Shaping a minibinder against an ACB domain

The target is a eukaryotic ACB domain-containing protein, or one domain of it: MSAADFEAAAAYVQSLPKDGPIQLDDDTKLKFYAFYKQATEGNADGSQPWAVQVKARAKWDAWNAIKDMSAEEAKVAYVSLLIEVSKAKGHPWTP

We start from this 91-residue minibinder: SKELKKFEKNIAEEIYKVLEAAVKNSSDKDAKRYLKELGKAIKEGDVDEAVKYLDKLAKAVSPETMEKVGKVEERQAEKYKKNFQSWSDIQ

Here is the predicted structure of the unmutated complex.
Amino acid sequence: MSAADFEAAAAYVQSLPKDGPIQLDDDTKLKFYAFYKQATEGNADGSQPWAVQVKARAKWDAWNAIKDMSAEEAKVAYVSLLIEVSKAKGHPWTP
Amino acid sequence: SKELKKFEKNIAEEIYKVLEAAVKNSSDKDAKRYLKELGKAIKEGDVDEAVKYLDKLAKAVSPETMEKVGKVEERQAEKYKKNFQSWSDIQ
Repeated sequence: MSAADFEAAAAYVQSLPKDGPIQLDDDTKLKFYAFYKQATEGNADGSQPWAVQVKARAKWDAWNAIKDMSAEEAKVAYVSLLIEVSKAKGHPWTP
Repeated sequence: SKELKKFEKNIAEEIYKVLEAAVKNSSDKDAKRYLKELGKAIKEGDVDEAVKYLDKLAKAVSPETMEKVGKVEERQAEKYKKNFQSWSDIQ
């Protein structure tokens, strides 16, 4: 369920139009980013970006905050978040 | 993007002040040169050059100085919205 659903969920989120009916705040976007990175690349590597690198630091911090979450857990979390937020926005996504 | 926005320049200037205080009386000629280049990069708004010399300074100054830098970094990073516009912006 999680692996097959994850790839479809990720493709769906990546295809969301900028000005469409599903608008996500920065924190939610960062959660999708972090789960995706943990699922596909494992733990955050390197060092925390400088504060002057505002977006890169936010992304790295969100990813590093879920250090040691397994790939399977991250995939499930990604799919669950999509189902939850899409339903809340009135445009439910199902696998 | 290579160009620093106004708020990013403010962030970099706050970090510069901490590093300047640590370096101004140092005998480390390389650290002094890196600080000068960092100041130039900030003034010119060149983010890649600023990061380059921040990296070099982090290796040149004491762990105590980097702890102070880290506290300022966290405070500055919390002040600003990220405003991710699209998935290409975040991916």

The site has two neighbouring parts. One is a target loop running from Trp50 to Gln53, followed by a helix bearing Val54, Lys55, Arg57, Ala58 and Lys59. The binder's first, third and fourth helices gather here. The other, around target Asp26, Lys29 and Leu30, receives the binder's tail, a loop at its C terminus.

Every structure here, and every gain, loss or tie, is computed rather than measured. Each variant makes one replacement in the current lead, which at first is the starting design.

We begin with binder Asn83 to His, at the end of the fourth helix. Computed binding stays about level, and the lead stands. The backbone hydrogen bond to target Asp26 gives way to a glancing contact, while contacts elsewhere are both gained and lost, perhaps cancelling out.

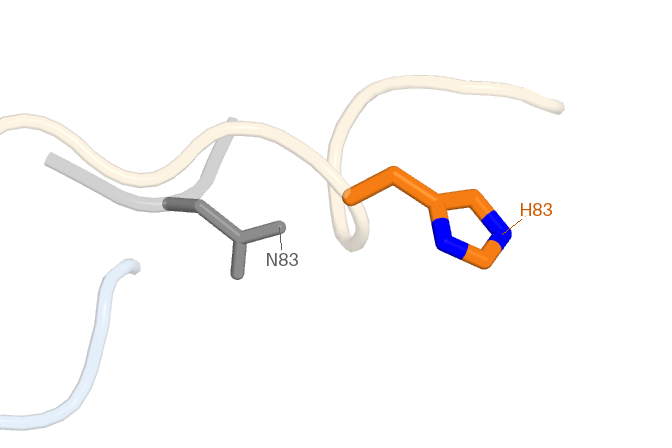
Asn83 to His, with the old side chain gray and the new one orange; target residues are blue in these close-ups, though none is near enough to appear here. Only one of the repeated predictions is pictured each time, with dashes for its possible hydrogen bonds; some don't hold up in repeat predictions, and the text doesn't count them.

Next is Val51 to Ala, in the binder's third helix, and the modelled interaction gets much weaker. Alanine still rests against target Gln53, but the binder shifts, and its Lys82 and Asn83 lose contacts. Valine's bulk may help set how the whole binder sits.

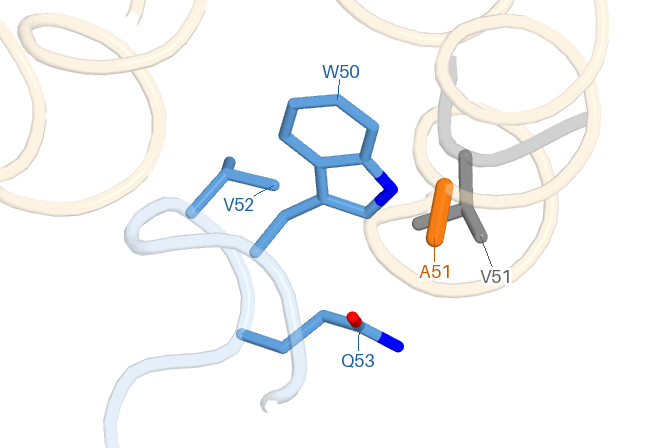
Val51 to Ala, beside target Trp50, Val52 and Gln53.

At the tip of the binder's tail, Gln91 to Asp sends computed binding down. Glutamine makes a backbone hydrogen bond to target Lys59, whereas aspartate only grazes target Gln14 and Tyr36. Losing a backbone bond suggests that the tail settles differently.

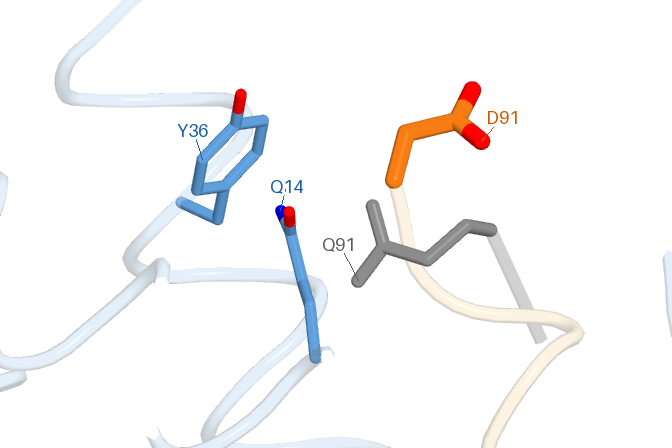
Gln91 to Asp, with target Gln14 and Tyr36.

Now take Glu73 to Phe, in the binder's fourth helix. This variant is far inferior by the score. Glutamate lies against target Trp50 and Ala51, hydrogen bonds to the Ala51 backbone and forms a salt bridge with Arg57. A phenyl ring can supply neither polar link, which may be why the binder can no longer be placed reliably.

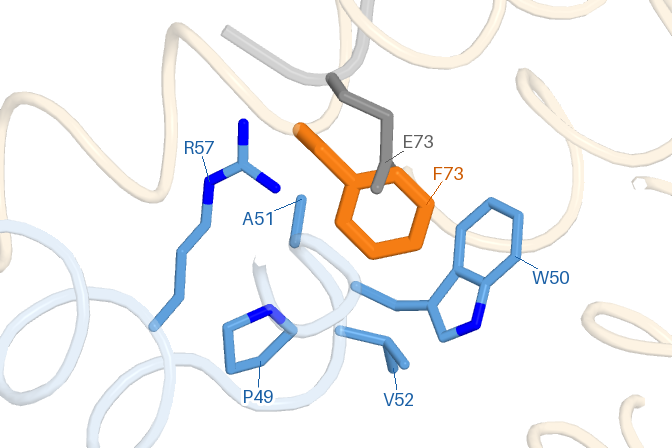
Glu73 to Phe, near target Trp50, Ala51 and Arg57.

With Phe84 to Met, in the binder's tail, the modelled interaction gets weaker. Phenylalanine touches target Asp26, Leu30, Lys55 and Lys59, with backbone hydrogen bonds to Asp26 and Lys29. Methionine keeps only the packing against Asp26 and Leu30, and the binder moves. A flexible chain seems a poor substitute for this ring.

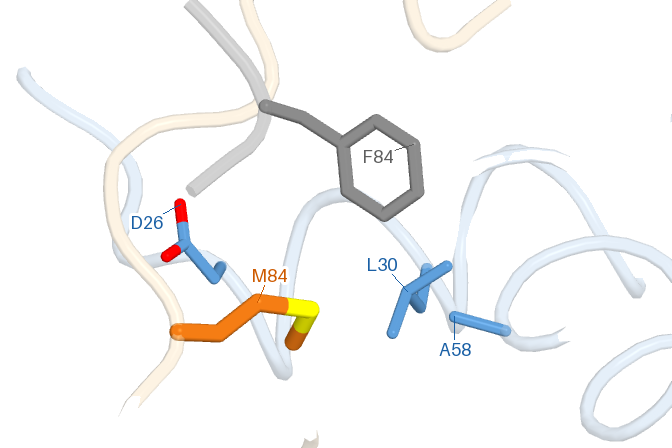
Phe84 to Met, among target Asp26, Leu30 and Ala58.

In the binder's third helix we try Asp55 to Val. Computed binding drops sharply. Aspartate hydrogen bonds to target Trp50, which valine's hydrocarbon side chain cannot do, and no dependable arrangement of the complex emerges. A tryptophan is mostly greasy, but its ring NH can use a polar partner.

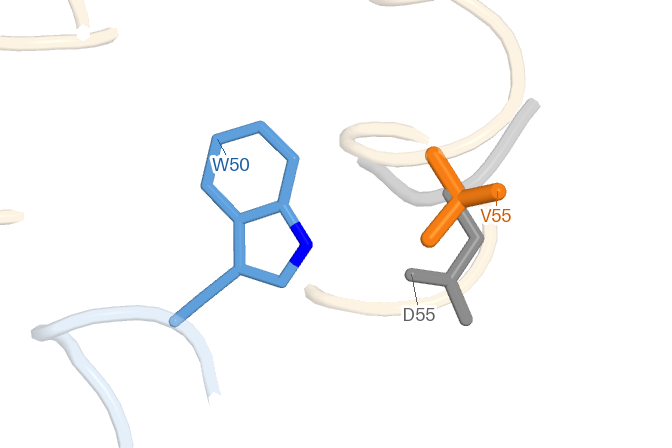
Asp55 to Val, next to target Trp50.

What about binder Val51 to Glu? The modelled interaction becomes far weaker. Where valine leans on target Gln53, the variant leaves the docking uncertain. A longer, charged side chain is plausibly hard to accommodate so close to the target loop.

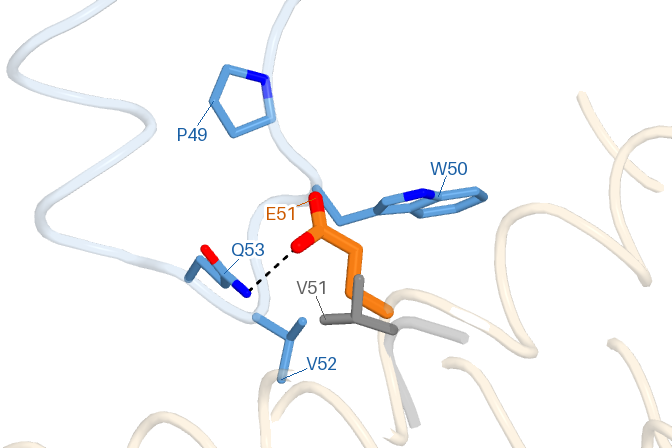
Val51 to Glu, with target Pro49, Trp50, Val52 and Gln53.

Ala77 to Gly, in the binder's fourth helix, is inferior by the score. Alanine just brushes target Ala51 and Arg57, and glycine holds no consistent contact. Removing the methyl group may cost that small touch, and glycine also tends to loosen helices.

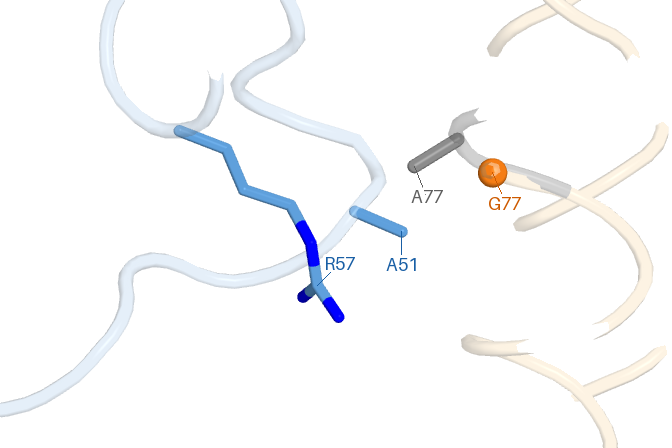
Ala77 to Gly, facing target Ala51 and Arg57.

Back in the binder's tail, Ile90 to Phe leaves computed binding essentially unchanged and is not kept. Both side chains lie against target Lys29, Leu30, Tyr33 and Lys59. The backbone hydrogen bond to Lys59 passes to binder Asp89, so the interface appears to lose little.

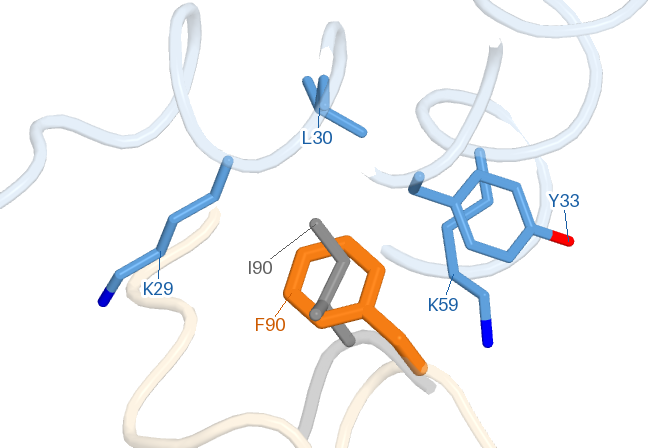
Ile90 to Phe, amid target Lys29, Leu30, Tyr33 and Lys59.

When we change binder Glu73 to Leu, computed binding goes down steeply. The complex has no trustworthy pose. Leucine could mimic the carbon portion of glutamate, but not its bonds to target Arg57 and the Ala51 backbone, so hydrophobic contact alone looks insufficient.

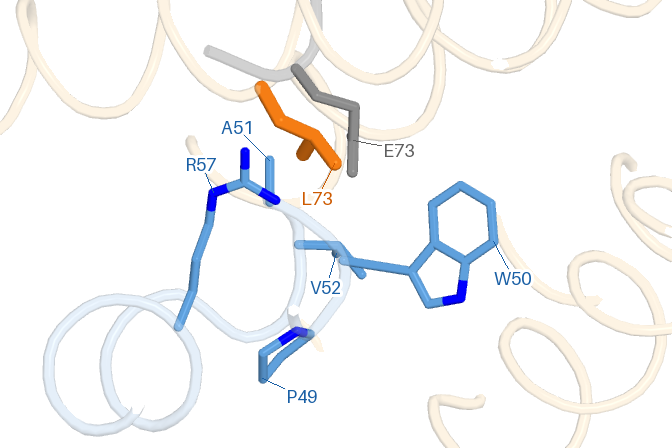
Glu73 to Leu, alongside target Trp50, Ala51 and Arg57.

In the binder's first helix, Leu4 to Gln weakens the modelled interaction. Leucine hardly reaches target Val52, and glutamine hardly reaches target Lys55, so local contacts do not explain this. Farther away, binder Trp87 and Ile90 lose some of their contacts.

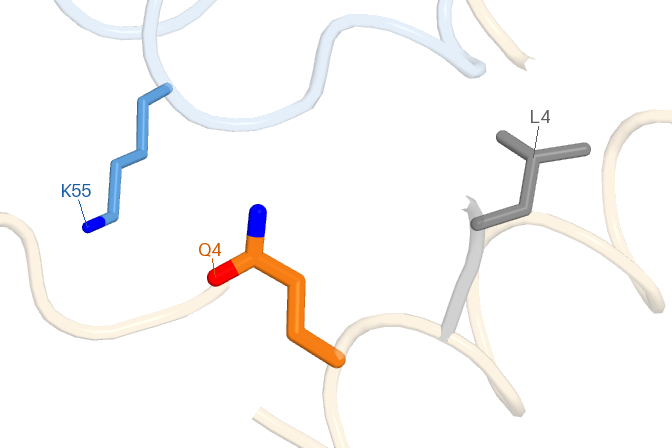
Leu4 to Gln, near target Lys55.

Binder Phe84 to Trp comes out inferior by the score. The larger ring keeps target Asp26 and Leu30 but trades Lys55 and Lys59 for Val54 and Ala58. The binder shifts, and this position's backbone hydrogen bonds disappear, as with methionine. Phenylalanine's particular shape may support those bonds. The starting design is still the current lead.

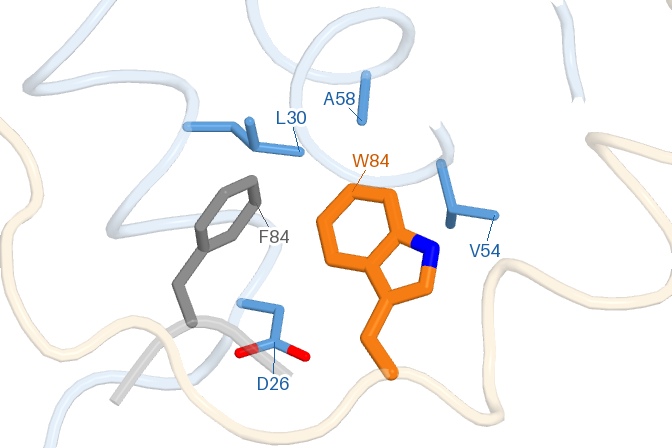
Phe84 to Trp, with target Asp26, Leu30, Val54 and Ala58.

Now take Ala77 to Met, in the binder's fourth helix. Computed binding goes up, and this becomes the current lead. Where alanine scarcely reached, methionine packs against target Ala51, Val54, Arg57 and Ala58. Taken with glycine, this suggests a space that rewards filling with a long nonpolar side chain.

The binder also settles into a new position. Its Leu4 meets target Val54 and Lys55, and its Glu8 hydrogen bonds to the Val54 backbone. Binder Val51 moves from target Gln53 to Trp50, and binder Trp87 now occupies the patch that its Phe84 held at the start. One replacement has rearranged contacts well beyond its own.

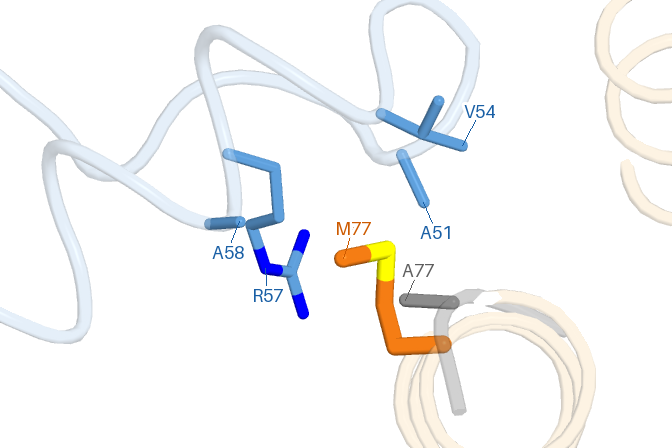
Ala77 to Met, facing target Ala51, Val54, Arg57 and Ala58.

On this lead, Ala12 to Val in the binder's first helix makes the modelled interaction much weaker. Either residue touches target Val52, but binder Leu54 loses its contact there, and binder Ser86 loses a backbone hydrogen bond to target Asp26. The branched side chain may crowd a close fit.

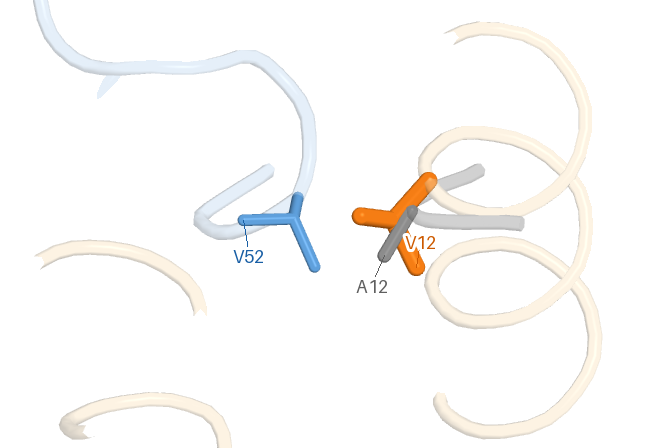
Ala12 to Val, against target Val52.

We revisit binder Val51 to Ala, now with Met77 present, and computed binding goes down. Valine's packing against target Trp50 dwindles to faint contact with Trp50 and Gln53. A new hydrogen bond from binder Asp48 to target Gln53 apparently cannot compensate, and valine stays.

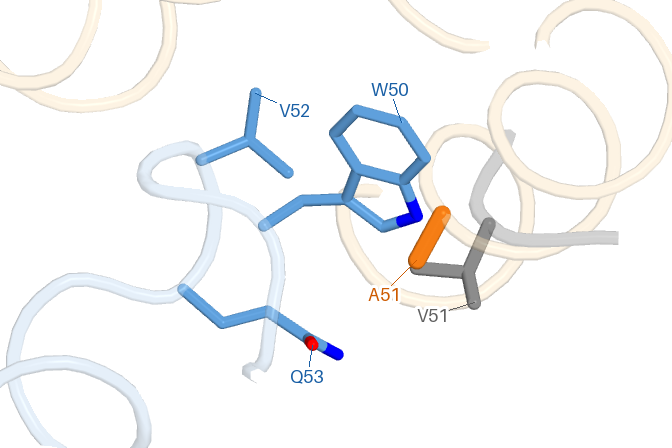
Val51 to Ala, with target Trp50, Val52 and Gln53.

In the binder's tail, Trp87 to Glu is about even by the score, so the lead is unchanged. Tryptophan covers target Asp26, Lys29, Leu30, Lys55 and Lys59, while glutamate merely skims Lys29 and Lys55. Attraction to the lysines might offset the lost packing, or the big ring may contribute less than its contacts imply.

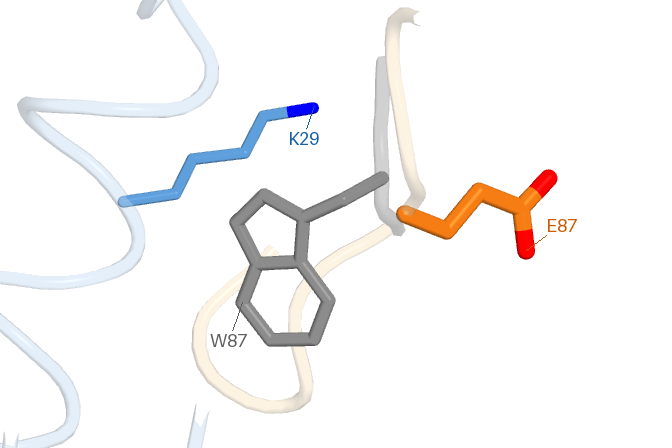
Trp87 to Glu, near target Lys29.

With binder Trp87 to Leu, the modelled interaction gets stronger, and we carry the replacement forward alongside Met77. Leucine nestles against target Asp26, Lys29, Leu30 and Lys55, and adds backbone hydrogen bonds to Asp26 and Lys29. A compact hydrophobic side chain probably lets the main chain approach while preserving packing that glutamate gives up.

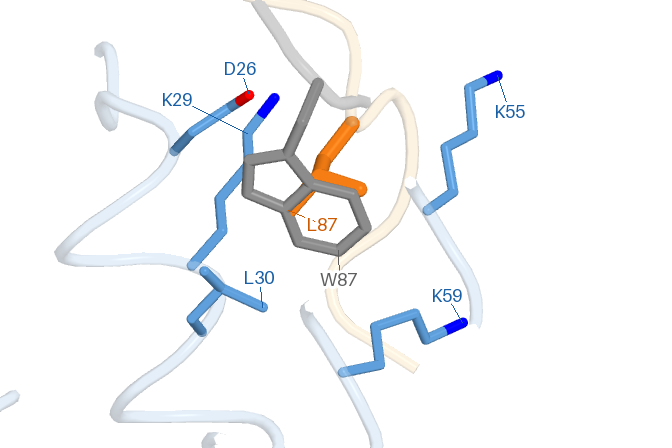
Trp87 to Leu, among target Asp26, Lys29, Leu30, Lys55 and Lys59.

Changing binder Glu73 to Tyr brings computed binding far down. In the current lead, glutamate still bonds to target Arg57 and the Ala51 backbone; with tyrosine, the binder finds no convincing placement. Its hydroxyl can hydrogen bond, but the missing charge and added bulk likely matter more.

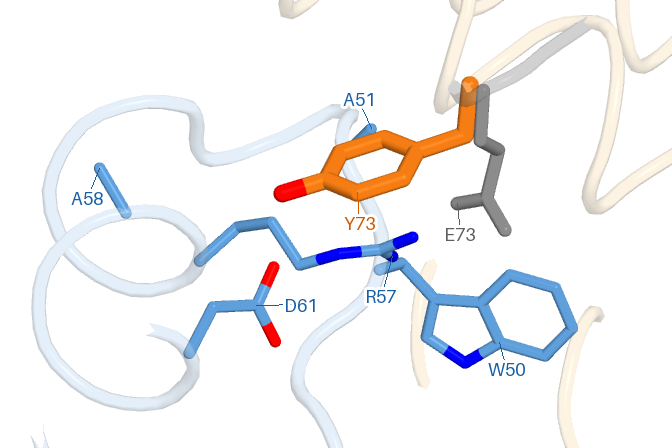
Glu73 to Tyr, near target Trp50, Ala51, Arg57 and Asp61.

For binder Leu87 to Ile, the modelled interaction holds about steady, and leucine remains. Isoleucine repeats the packing on target Asp26, Lys29, Leu30 and Lys55 and keeps the backbone hydrogen bonds, although binder Ser86 loses its bond to Lys55. Size and hydrophobicity seem to matter more here than where the chain branches.

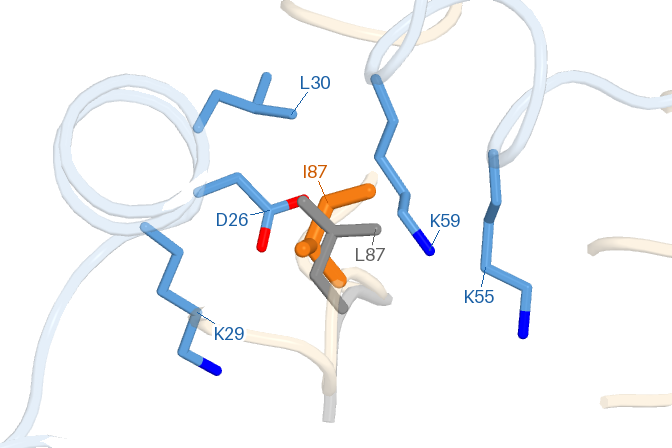
Leu87 to Ile, with target Asp26, Lys29, Leu30, Lys55 and Lys59.

The best design overall therefore combines Ala77 to Met with Trp87 to Leu. It is far superior to the start by the score, and its interface is predicted with confidence.

Here is its sequence: SKELKKFEKNIAEEIYKVLEAAVKNSSDKDAKRYLKELGKAIKEGDVDEAVKYLDKLAKAVSPETMEKVGKVEERQMEKYKKNFQSLSDIQ

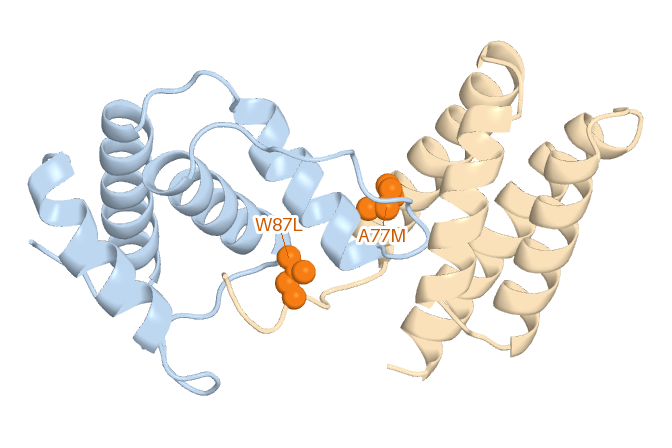
The whole final complex, with the target pale blue, the binder pale orange and the side chains that differ from the start as orange spheres.

So what does this target want? Around its Trp50 loop, the predictions favor acidic anchors within a snug hydrophobic surface. Binder Glu73 pairs with target Arg57 and the Ala51 backbone, and binder Asp55 hydrogen bonds to target Trp50. The binder's Val51, Leu54, Ala58 and Met66 surround that tryptophan, though of these only Val51 was varied. The predictions also favor a long nonpolar side chain at binder position 77, a small one at 12, and leucine over glutamine at 4.

At target Asp26, Lys29 and Leu30, they favor leucine or isoleucine at binder position 87, with the tail's backbone close enough to hydrogen bond. In the starting pose, they prefer keeping binder Phe84 and Gln91 and accept isoleucine or phenylalanine at 90, but none of these was retested after the tail moved. For predicted binding, the things to avoid in the binder are trading either acidic anchor for a hydrophobic or aromatic residue, shrinking or charging position 51, enlarging position 12, and putting glycine at 77.